# Mutations in a minibinder against a thioredoxin-related protein

The target is a thioredoxin-related protein from Cruoricaptor ignavus.

Target sequence: MQRSTFFIIQLIFFSVFTFKAQELNPVPQKVFADKAQAHQSKKTIILYFYTDWCSVCRIQKNVLKQSPELVEKLKEKAEFITMNAEAHKEAVTVMGKTYEYIPNGSSGLHELAYEFSAEQQVYPLWVFIDPSTGKWSRYEGLLKTEDLEYILKANP

Starting binder sequence: QLFFFLNEVTPETLAELAKQLSPEELAEIKRIIAQSDVSDGKLDQEGRIAVQEAYLSIMRRKA

In silico complex, binder last:
């Protein structure tokens, strides 16, 4: 039991933890450094915005945690970018345009999140961009596993 | 060609939505809009969320 079973449990735990951490940690990314590169891409850009105060975002995180095959597909078929809209300080370039963090007192808001928000910000915020045309859509709120599976199938 | 965004309720935005939906499906969306607060052709947050959820449900059913 002890040594062999312990190894197996360790490997499974490490894999799950690593996958979860990558998925929910925003990373600085260039998403197509210029418009020519964007027009040549076939990958949908998926932007996911959350905040620290967003309780529905915790539910969304749990949905993604319970759907590791779906998250693998998101990473494989799309440029999947996650961002804390009020805490991500680094500039992000998307399709040749650079978006920056705009401070406001002790907090702030990232321009990328602001660009795609309605007048009143709602989180979680999902944005789906076709880089070849620049057309985009958004979804304000929780997306269930089956919703995301449909979205990926509809946008291969 | 996924399009969830219906911020404004105008003849133009409804016409665009009608290109994607059957008359029955469009009627479902219109019922939600009729139950929502609309100011200057804009849905409030509750209305936007209800419309996008209905739209996604409709599109998923016919996929």
């Amino acid at each position: 039991m002890q040594r062999s079973t312990f190894f197996i449990i360790q490997l499974i735990f490490f894999s799950v933890f690593t996958f979860k951490a990558q998925e929910l940690n925003p990373v600085p990314q260039k998403v197509f450094a210029d418009k020519a590169q964007a027009h040549q891409s076939k990958k949908t850009i998926i932007l996911y915005f959350y905040t620290d105060w967003c309780s529905v975002c915790r539910i969304q995180k749990n949905v993604l945690k319970q759907s590791p095959e779906l998250v693998e597909k998101l990473k494989e078929k799309a440029e999947f970018i996650t961002m804390n809209a009020e805490a991500h300080k680094e500039a992000v370039t998307v399709m040749g345009k650079t978006y920056e963090y705009i401070p406001n007192g002790s907090s702030g808001l990232h321009e990328l999140a602001y660009e795609f928000s309605a007048e009143q910000q709602v989180y979680p915020l999902w944005v789906f961009i076709d880089p070849s045309t620049g057309k985009w859509s958004r979804y304000e709120g929780l997306l269930k596993t089956e919703d995301l599976e449909y979205i990926l199938k509809a946008n291969p | 060609q996924l399009f969830f965004f219906l911020n404004e309720v105008t003849p133009e935005t409804l016409a665009e939505l009608a290109k994607q939906l059957s008359p029955e499906e469009l009627a479902e969306i219109k019922r939600i809009i009729a139950q929502s607060d609309v100011s200057d052709g804009k849905l409030d947050q509750e209305g936007r969320i209800a419309v996008q959820e209905a739209y996604l449900s409709i599109m998923r059913r016919k996929a």

All structures and binding outcomes described here come from computational prediction, not from measurement.

## Trial 1: arginine 60 to asparagine

Changing binder arginine 60 to asparagine ranks far worse than the starting design. From the binder's third helix, Arg60 forms a salt bridge with target Asp147 and lies against Glu146 and Tyr150. The mutant cannot be placed reliably on the target, plausibly because short, neutral asparagine offers neither the reach nor the charge for this acidic patch. The starting sequence remains the working design.

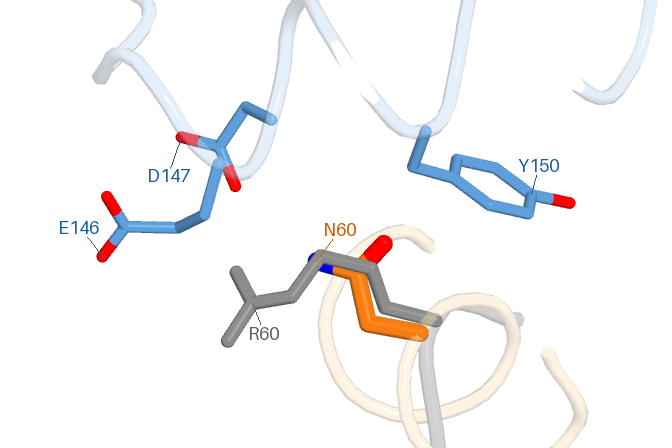
Arginine 60 to asparagine, laid onto the earlier pose beside target Glu146, Asp147 and Tyr150, with the old side chain gray, the new one orange and target residues blue. In every panel, a dashed line is a polar contact in that particular model; the text counts only contacts that most of the models share.

## Trial 2: glutamine 45 to arginine and glutamate 53 to aspartate

The calculation favors glutamine 45 to arginine together with glutamate 53 to aspartate, both in the binder's third helix. Arg45 rests on target Val122, as the glutamine did. Glu53 only grazed target Tyr139, whereas the shorter Asp53 hydrogen-bonds to it. That bond may contribute, but neither mutation is tested alone. Both enter the working design.

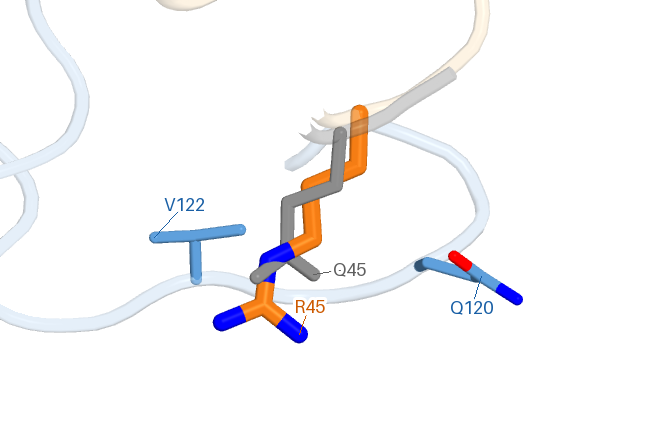
Glutamine 45 to arginine, with target Gln120 and Val122.

## Trial 3: phenylalanine 4 to leucine

Binder phenylalanine 4 to leucine leaves the ranking essentially unchanged. In this pose either side chain, in the binder's N-terminal loop, only brushes target Ser137, so the ring seems to have little to lose. The working design keeps Phe4.

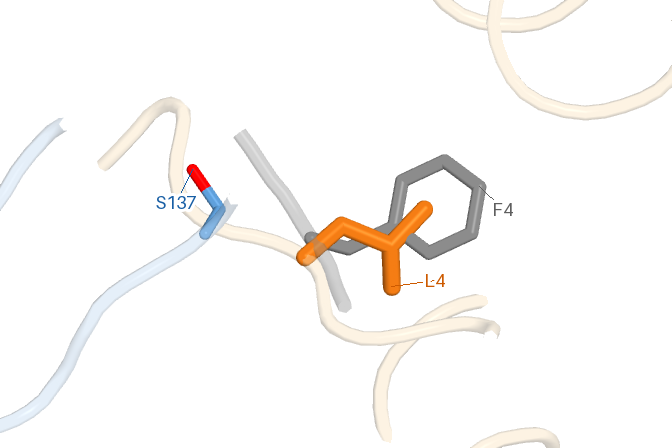
Phenylalanine 4 to leucine, with target Ser137.

## Trial 4: leucine 56 to isoleucine

The modelled interaction gets much weaker with binder leucine 56 to isoleucine. Leu56, in the third helix, sits against target Tyr139, Asp147 and Tyr150. Isoleucine trades Tyr150 for Ile151, while binder Phe5 and Asn7 gain hydrogen bonds to target Ser137 and Trp136, respectively. Branching next to the backbone may fit this site poorly, and it suits a helix less well. Leu56 stays.

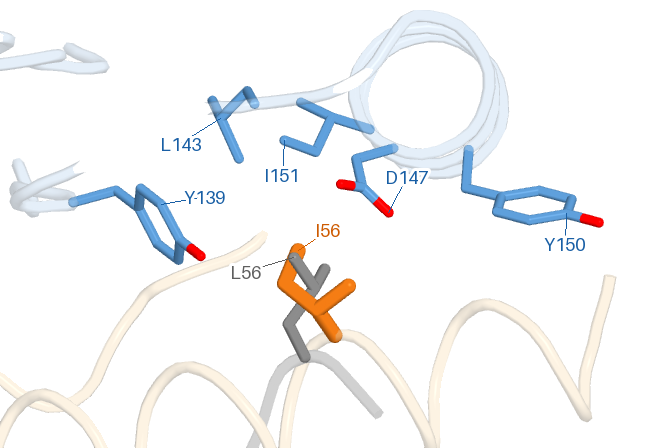
Leucine 56 to isoleucine, with target Tyr139, Leu143, Asp147, Tyr150 and Ile151.

## Trial 5: methionine 59 to glutamine

Binder methionine 59 to glutamine is strongly disfavored by the calculation. Met59, late in the third helix, lies on the ring of target Tyr150, and with glutamine no dependable binding pose emerges. The side chains are similar in length, which suggests that the ring needs a nonpolar partner here. Met59 is retained.

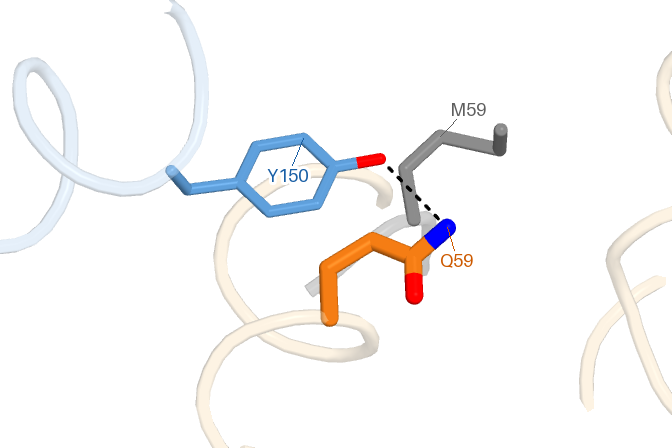
Methionine 59 to glutamine, with target Tyr150.

## Trial 6: phenylalanine 3 to alanine

With binder phenylalanine 3 to alanine, the design ranks far worse. Phe3 reaches from the N-terminal loop to target Ile151. Ala3 loses that contact and forms a backbone hydrogen bond to target Ser137, while binder Leu2 settles against target Asn155. A methyl group is probably too small to cover the hydrophobic isoleucine. The mutation is dropped.

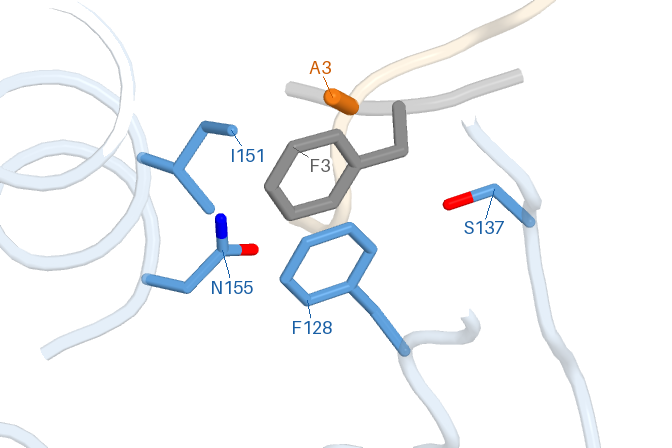
Phenylalanine 3 to alanine, with target Phe128, Ser137, Ile151 and Asn155.

## Trial 7: leucine 2 to proline

Binder leucine 2 to proline makes the modelled interaction stronger. Leu2 only skimmed target Asn155, and Pro2 is similarly marginal, near Asp130 and Asn155. The gains are farther along the loop: the backbone of binder Phe3 hydrogen-bonds to target Asn155, and binder Phe5 gains contact with target Phe128 and a backbone hydrogen bond to Ser137. Proline restricts backbone rotation and may hold the loop in a shape suited to this surface. Pro2 joins the working design.

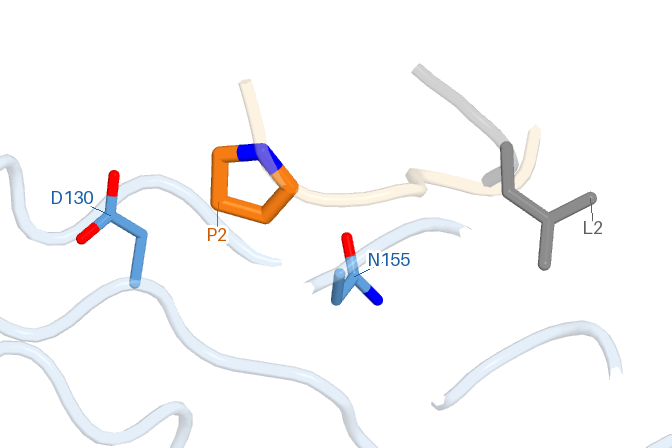
Leucine 2 to proline, with the old binder laid onto the new pose beside target Asp130 and Asn155.

## Trial 8: phenylalanine 4 to tyrosine and phenylalanine 5 to tryptophan

Combining phenylalanine 4 to tyrosine with phenylalanine 5 to tryptophan in the binder ranks worse. Phe4 now lies along target Lys135, Trp136 and Ser137, but Tyr4 finds no lasting contact. Trp5 keeps target Arg138 and Tyr139 and leans on Ser137, yet loses Phe128, Ile151 and the backbone bond to Ser137. Binder Asn7 also loses its bond to target Arg138. The larger rings may unseat the loop, though their effects cannot be separated. Neither is kept.

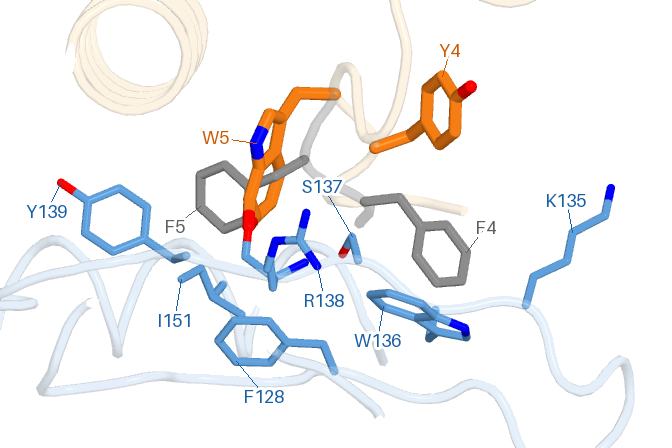
Phenylalanine 4 to tyrosine and phenylalanine 5 to tryptophan, with target Phe128, Lys135, Trp136, Ser137, Arg138, Tyr139 and Ile151.

## Trial 9: lysine 42 to arginine

The calculation disfavors binder lysine 42 to arginine. Lys42, in the loop before the third helix, has no consistent contact with the target, and Arg42 only just reaches target Glu119. These contacts do not explain the decline. Lys42 remains.

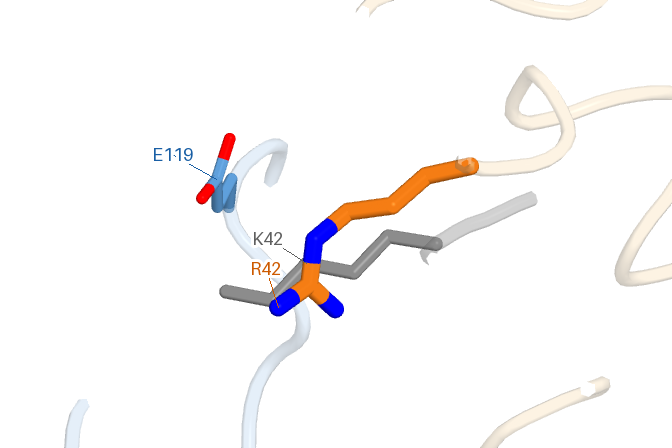
Lysine 42 to arginine, with target Glu119.

## Trial 10: phenylalanine 4 to glutamate

Binder phenylalanine 4 to glutamate greatly weakens the modelled interaction. Where the ring covered target Lys135, Trp136 and Ser137, glutamate only grazes Lys135 and Ser137, forming no salt bridge. The binder shifts: its Gln1 meets target Phe128, Ile129 and Asp130, while its Phe3 loses target Tyr150, Ala154 and the bond to Asn155. A flexible, charged side chain seems unable to replace the flat ring. Phe4 stays.

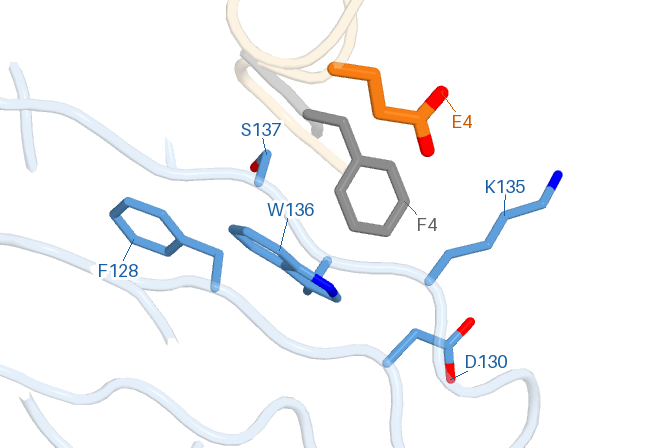
Phenylalanine 4 to glutamate, with target Phe128, Asp130, Lys135, Trp136 and Ser137.

## Trial 11: asparagine 7 to glycine

Binder asparagine 7 to glycine ranks far below the working design. This loop residue hydrogen-bonds to the backbone of target Trp136 and Arg138 and rests on Trp136 and Ser137. Glycine holds none of these contacts. Binder Phe3 also leaves target Tyr150 and Ala154, and binder Phe5 leaves target Phe128. The amide probably pins the loop to the target strand, so that removing it loosens the neighbors too. Asn7 is kept.

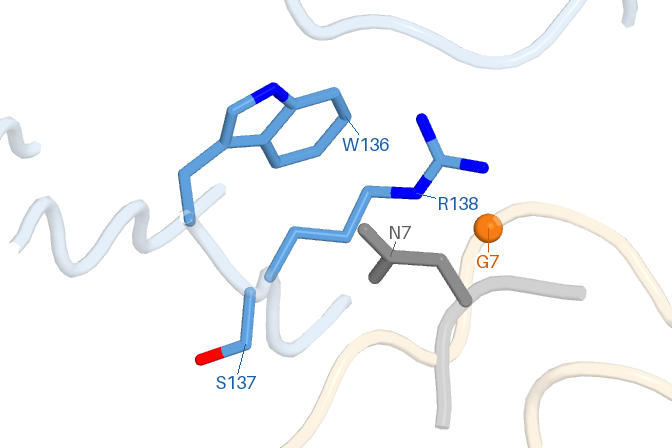
Asparagine 7 to glycine, with target Trp136, Ser137 and Arg138.

## Trial 12: isoleucine 49 to phenylalanine

The calculation heavily disfavors binder isoleucine 49 to phenylalanine. Ile49, in the third helix, makes only glancing contact with target Val122 and Glu140, and the ring presses against both. Meanwhile binder Phe3 loses target Ala154, and binder Phe4 loses target Lys135 and Trp136. Added bulk under the helix may disturb how the loop sits. The mutation is not carried forward.

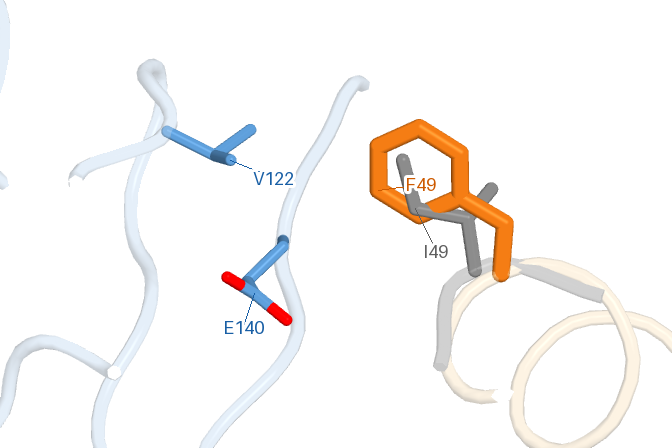
Isoleucine 49 to phenylalanine, with target Val122 and Glu140.

## Trial 13: phenylalanine 3 to threonine

For binder phenylalanine 3 to threonine, the modelled interaction is much weaker. Thr3 keeps the backbone bond to target Asn155 and adds hydrogen bonds to Asn155 and Ser137, but gives up the ring's packing on Tyr150, Ile151 and Ala154. Binder Arg48 also loses target Ala118 and Gln120, and binder Gln52 no longer lies against target Glu140. As with alanine, new hydrogen bonds apparently cannot replace hydrophobic cover. The working design is unchanged.

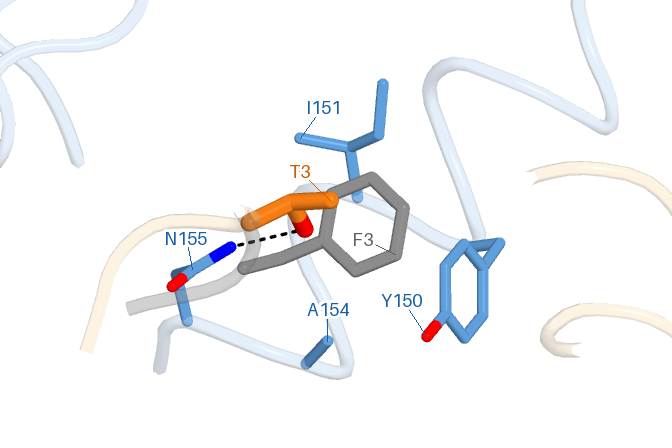
Phenylalanine 3 to threonine, with target Tyr150, Ile151, Ala154 and Asn155.

## Trial 14: phenylalanine 3 to isoleucine

Binder phenylalanine 3 to isoleucine ranks better. Ile3 retains target Tyr150, Ile151 and the backbone bond to Asn155, giving up only Ala154. Isoleucine branches like threonine but is larger and wholly nonpolar, so the site appears to need hydrophobic bulk without needing a ring. The contacts do not show why it outranks phenylalanine. Ile3 becomes part of the working design.

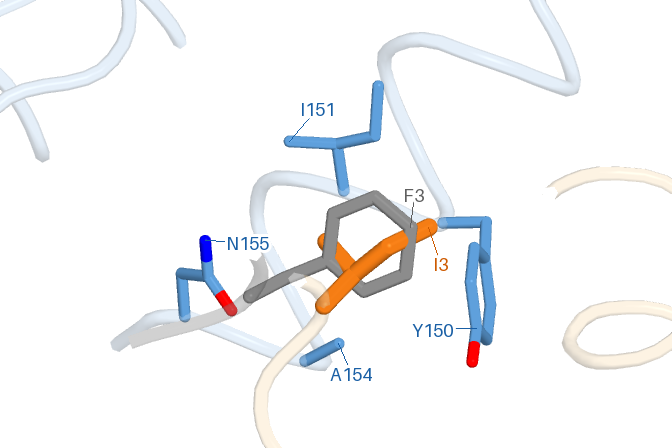
Phenylalanine 3 to isoleucine, with target Tyr150, Ile151, Ala154 and Asn155.

## Trial 15: glutamine 52 to tryptophan

Binder glutamine 52 to tryptophan is disfavored by the calculation. From the third helix, Gln52 lies on target Tyr139 and Glu140 and hydrogen-bonds to the Glu140 backbone. Trp52 instead contacts target Phe128, Tyr139 and Ile151 and bonds to the Arg138 backbone. The binder moves, with its Ile3 losing target Tyr150 and Asn155 while gaining Phe128 and Ser137. The large ring probably competes for the surface that binder Phe5 occupies. Gln52 stays.

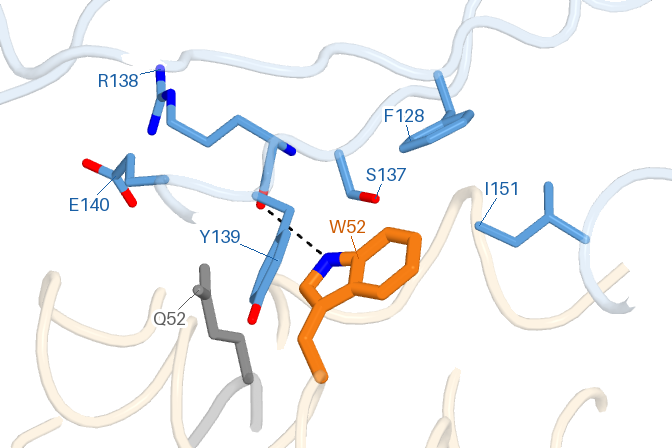
Glutamine 52 to tryptophan, with target Phe128, Ser137, Arg138, Tyr139, Glu140 and Ile151.

## Trial 16: phenylalanine 4 to leucine

In the current working design, binder phenylalanine 4 to leucine ranks far worse. Leu4 abandons target Lys135, Trp136 and Ser137 for Tyr150 and Ile151. Binder Phe5 loses its bond to target Ser137, binder Arg45 and Arg48 lose target Gln120, and binder Arg60 comes near the like-charged target Lys144. The same mutation was neutral in trial 3, when Phe4 was hardly engaged, so the ring seems to matter only once the loop lies along the strand. Phe4 is retained.

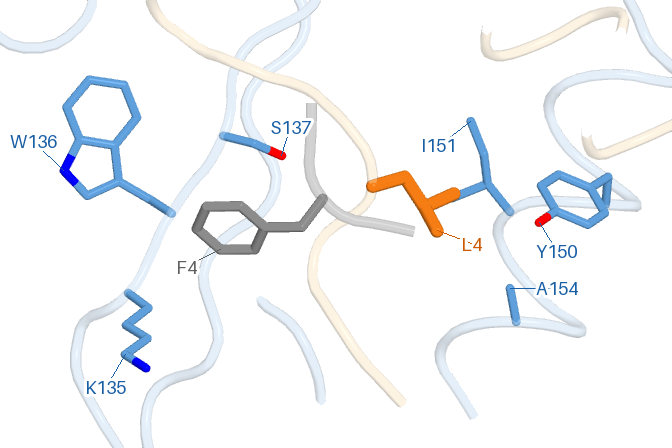
Phenylalanine 4 to leucine, with target Lys135, Trp136, Ser137, Tyr150, Ile151 and Ala154.

## Trial 17: isoleucine 49 to glutamine and arginine 60 to glutamate

Isoleucine 49 to glutamine with arginine 60 to glutamate is strongly disfavored, and the binder has no reliable placement. Binder Ile49 only brushed target Glu140, whereas binder Arg60 paired with target Asp147 and lay against Glu146 and Tyr150. Repulsion between the new glutamate and those acids would fit trial 1, although Gln49 may also contribute. Both mutations are discarded.

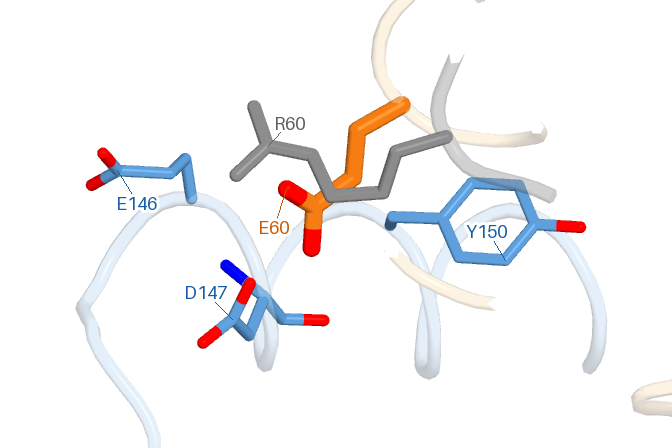
Arginine 60 to glutamate, with target Glu146, Asp147 and Tyr150.

## Trial 18: isoleucine 3 to phenylalanine and asparagine 7 to aspartate

The modelled interaction becomes far weaker with binder isoleucine 3 to phenylalanine plus asparagine 7 to aspartate. Phe3 regains target Ala154. Asp7 forms a salt bridge with target Arg138 but loses the bonds to the strand's backbone, perhaps because a carboxylate cannot donate hydrogen bonds as an amide does. Binder Phe4 comes off target Lys135, Trp136 and Ser137, while binder Arg48 gains a salt bridge with target Glu119. Restoring Phe3 undoes a plain gain, so the larger drop suggests that Asp7 adds its own cost. Neither mutation is kept.

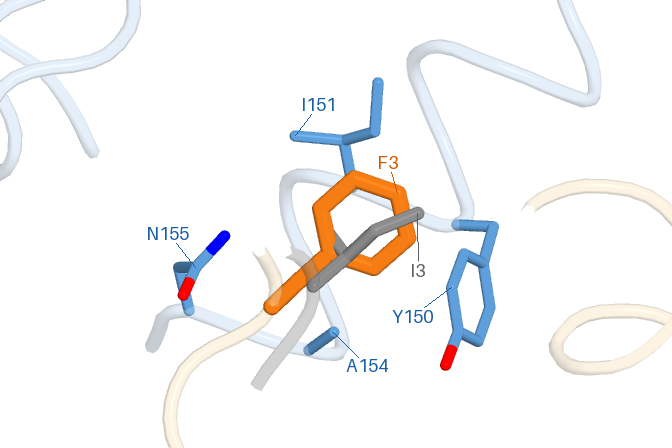
Isoleucine 3 to phenylalanine, with target Tyr150, Ile151, Ala154 and Asn155.

## The resulting design

The best design is that of trial 14, carrying leucine 2 to proline, phenylalanine 3 to isoleucine, glutamine 45 to arginine and glutamate 53 to aspartate. It ranks far better than the start, and its interface is predicted with confidence.

Final binder sequence: QPIFFLNEVTPETLAELAKQLSPEELAEIKRIIAQSDVSDGKLDREGRIAVQDAYLSIMRRKA

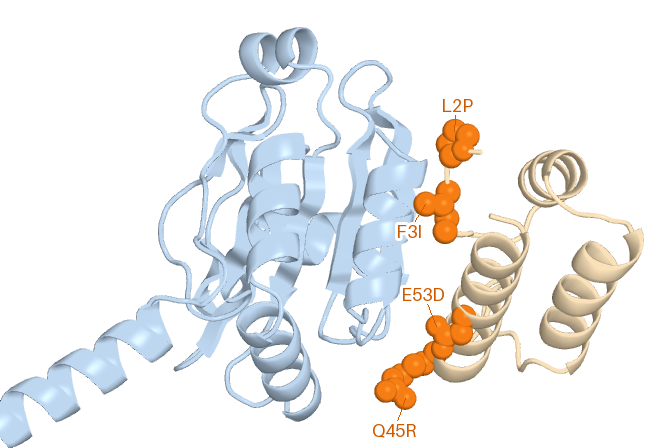
The whole final complex, with the target pale blue, the binder pale orange and the side chains that differ from the start as orange spheres.

## What this target wants from a binder

The predictions favor a helix and a loop that together cover the target's strand from Lys135 to Glu140 and its helix around Tyr150. On the binder's helix, they favor leucine at 56 and methionine at 59 against target Tyr150, arginine at 60 for target Asp147, and glutamine at 52 for the target Glu140 backbone. Binder Arg45, beside target Val122, and binder Asp53, bonded to target Tyr139, are supported only as a pair. Binder Arg48 forms a salt bridge with target Glu140 but is never varied.

In the binder's loop, the predictions favor proline at 2, a sizeable hydrophobic residue at 3 for target Tyr150 and Ile151, with isoleucine the best tried, and an amide at 7 for the strand's backbone. Phenylalanine at 4 lies along that strand, and phenylalanine at 5 reaches target Phe128 and Ile151.

The calculation disfavors small or polar residues at binder position 3, glycine at 7, isoleucine at 56, glutamine at 59, loss of the positive charge at 60, and large rings at 49 or 52. New hydrogen bonds or salt bridges are not predicted to pay when they come with a loss of the loop's packing, and a position that tolerates change in one design may become sensitive once its neighbors change.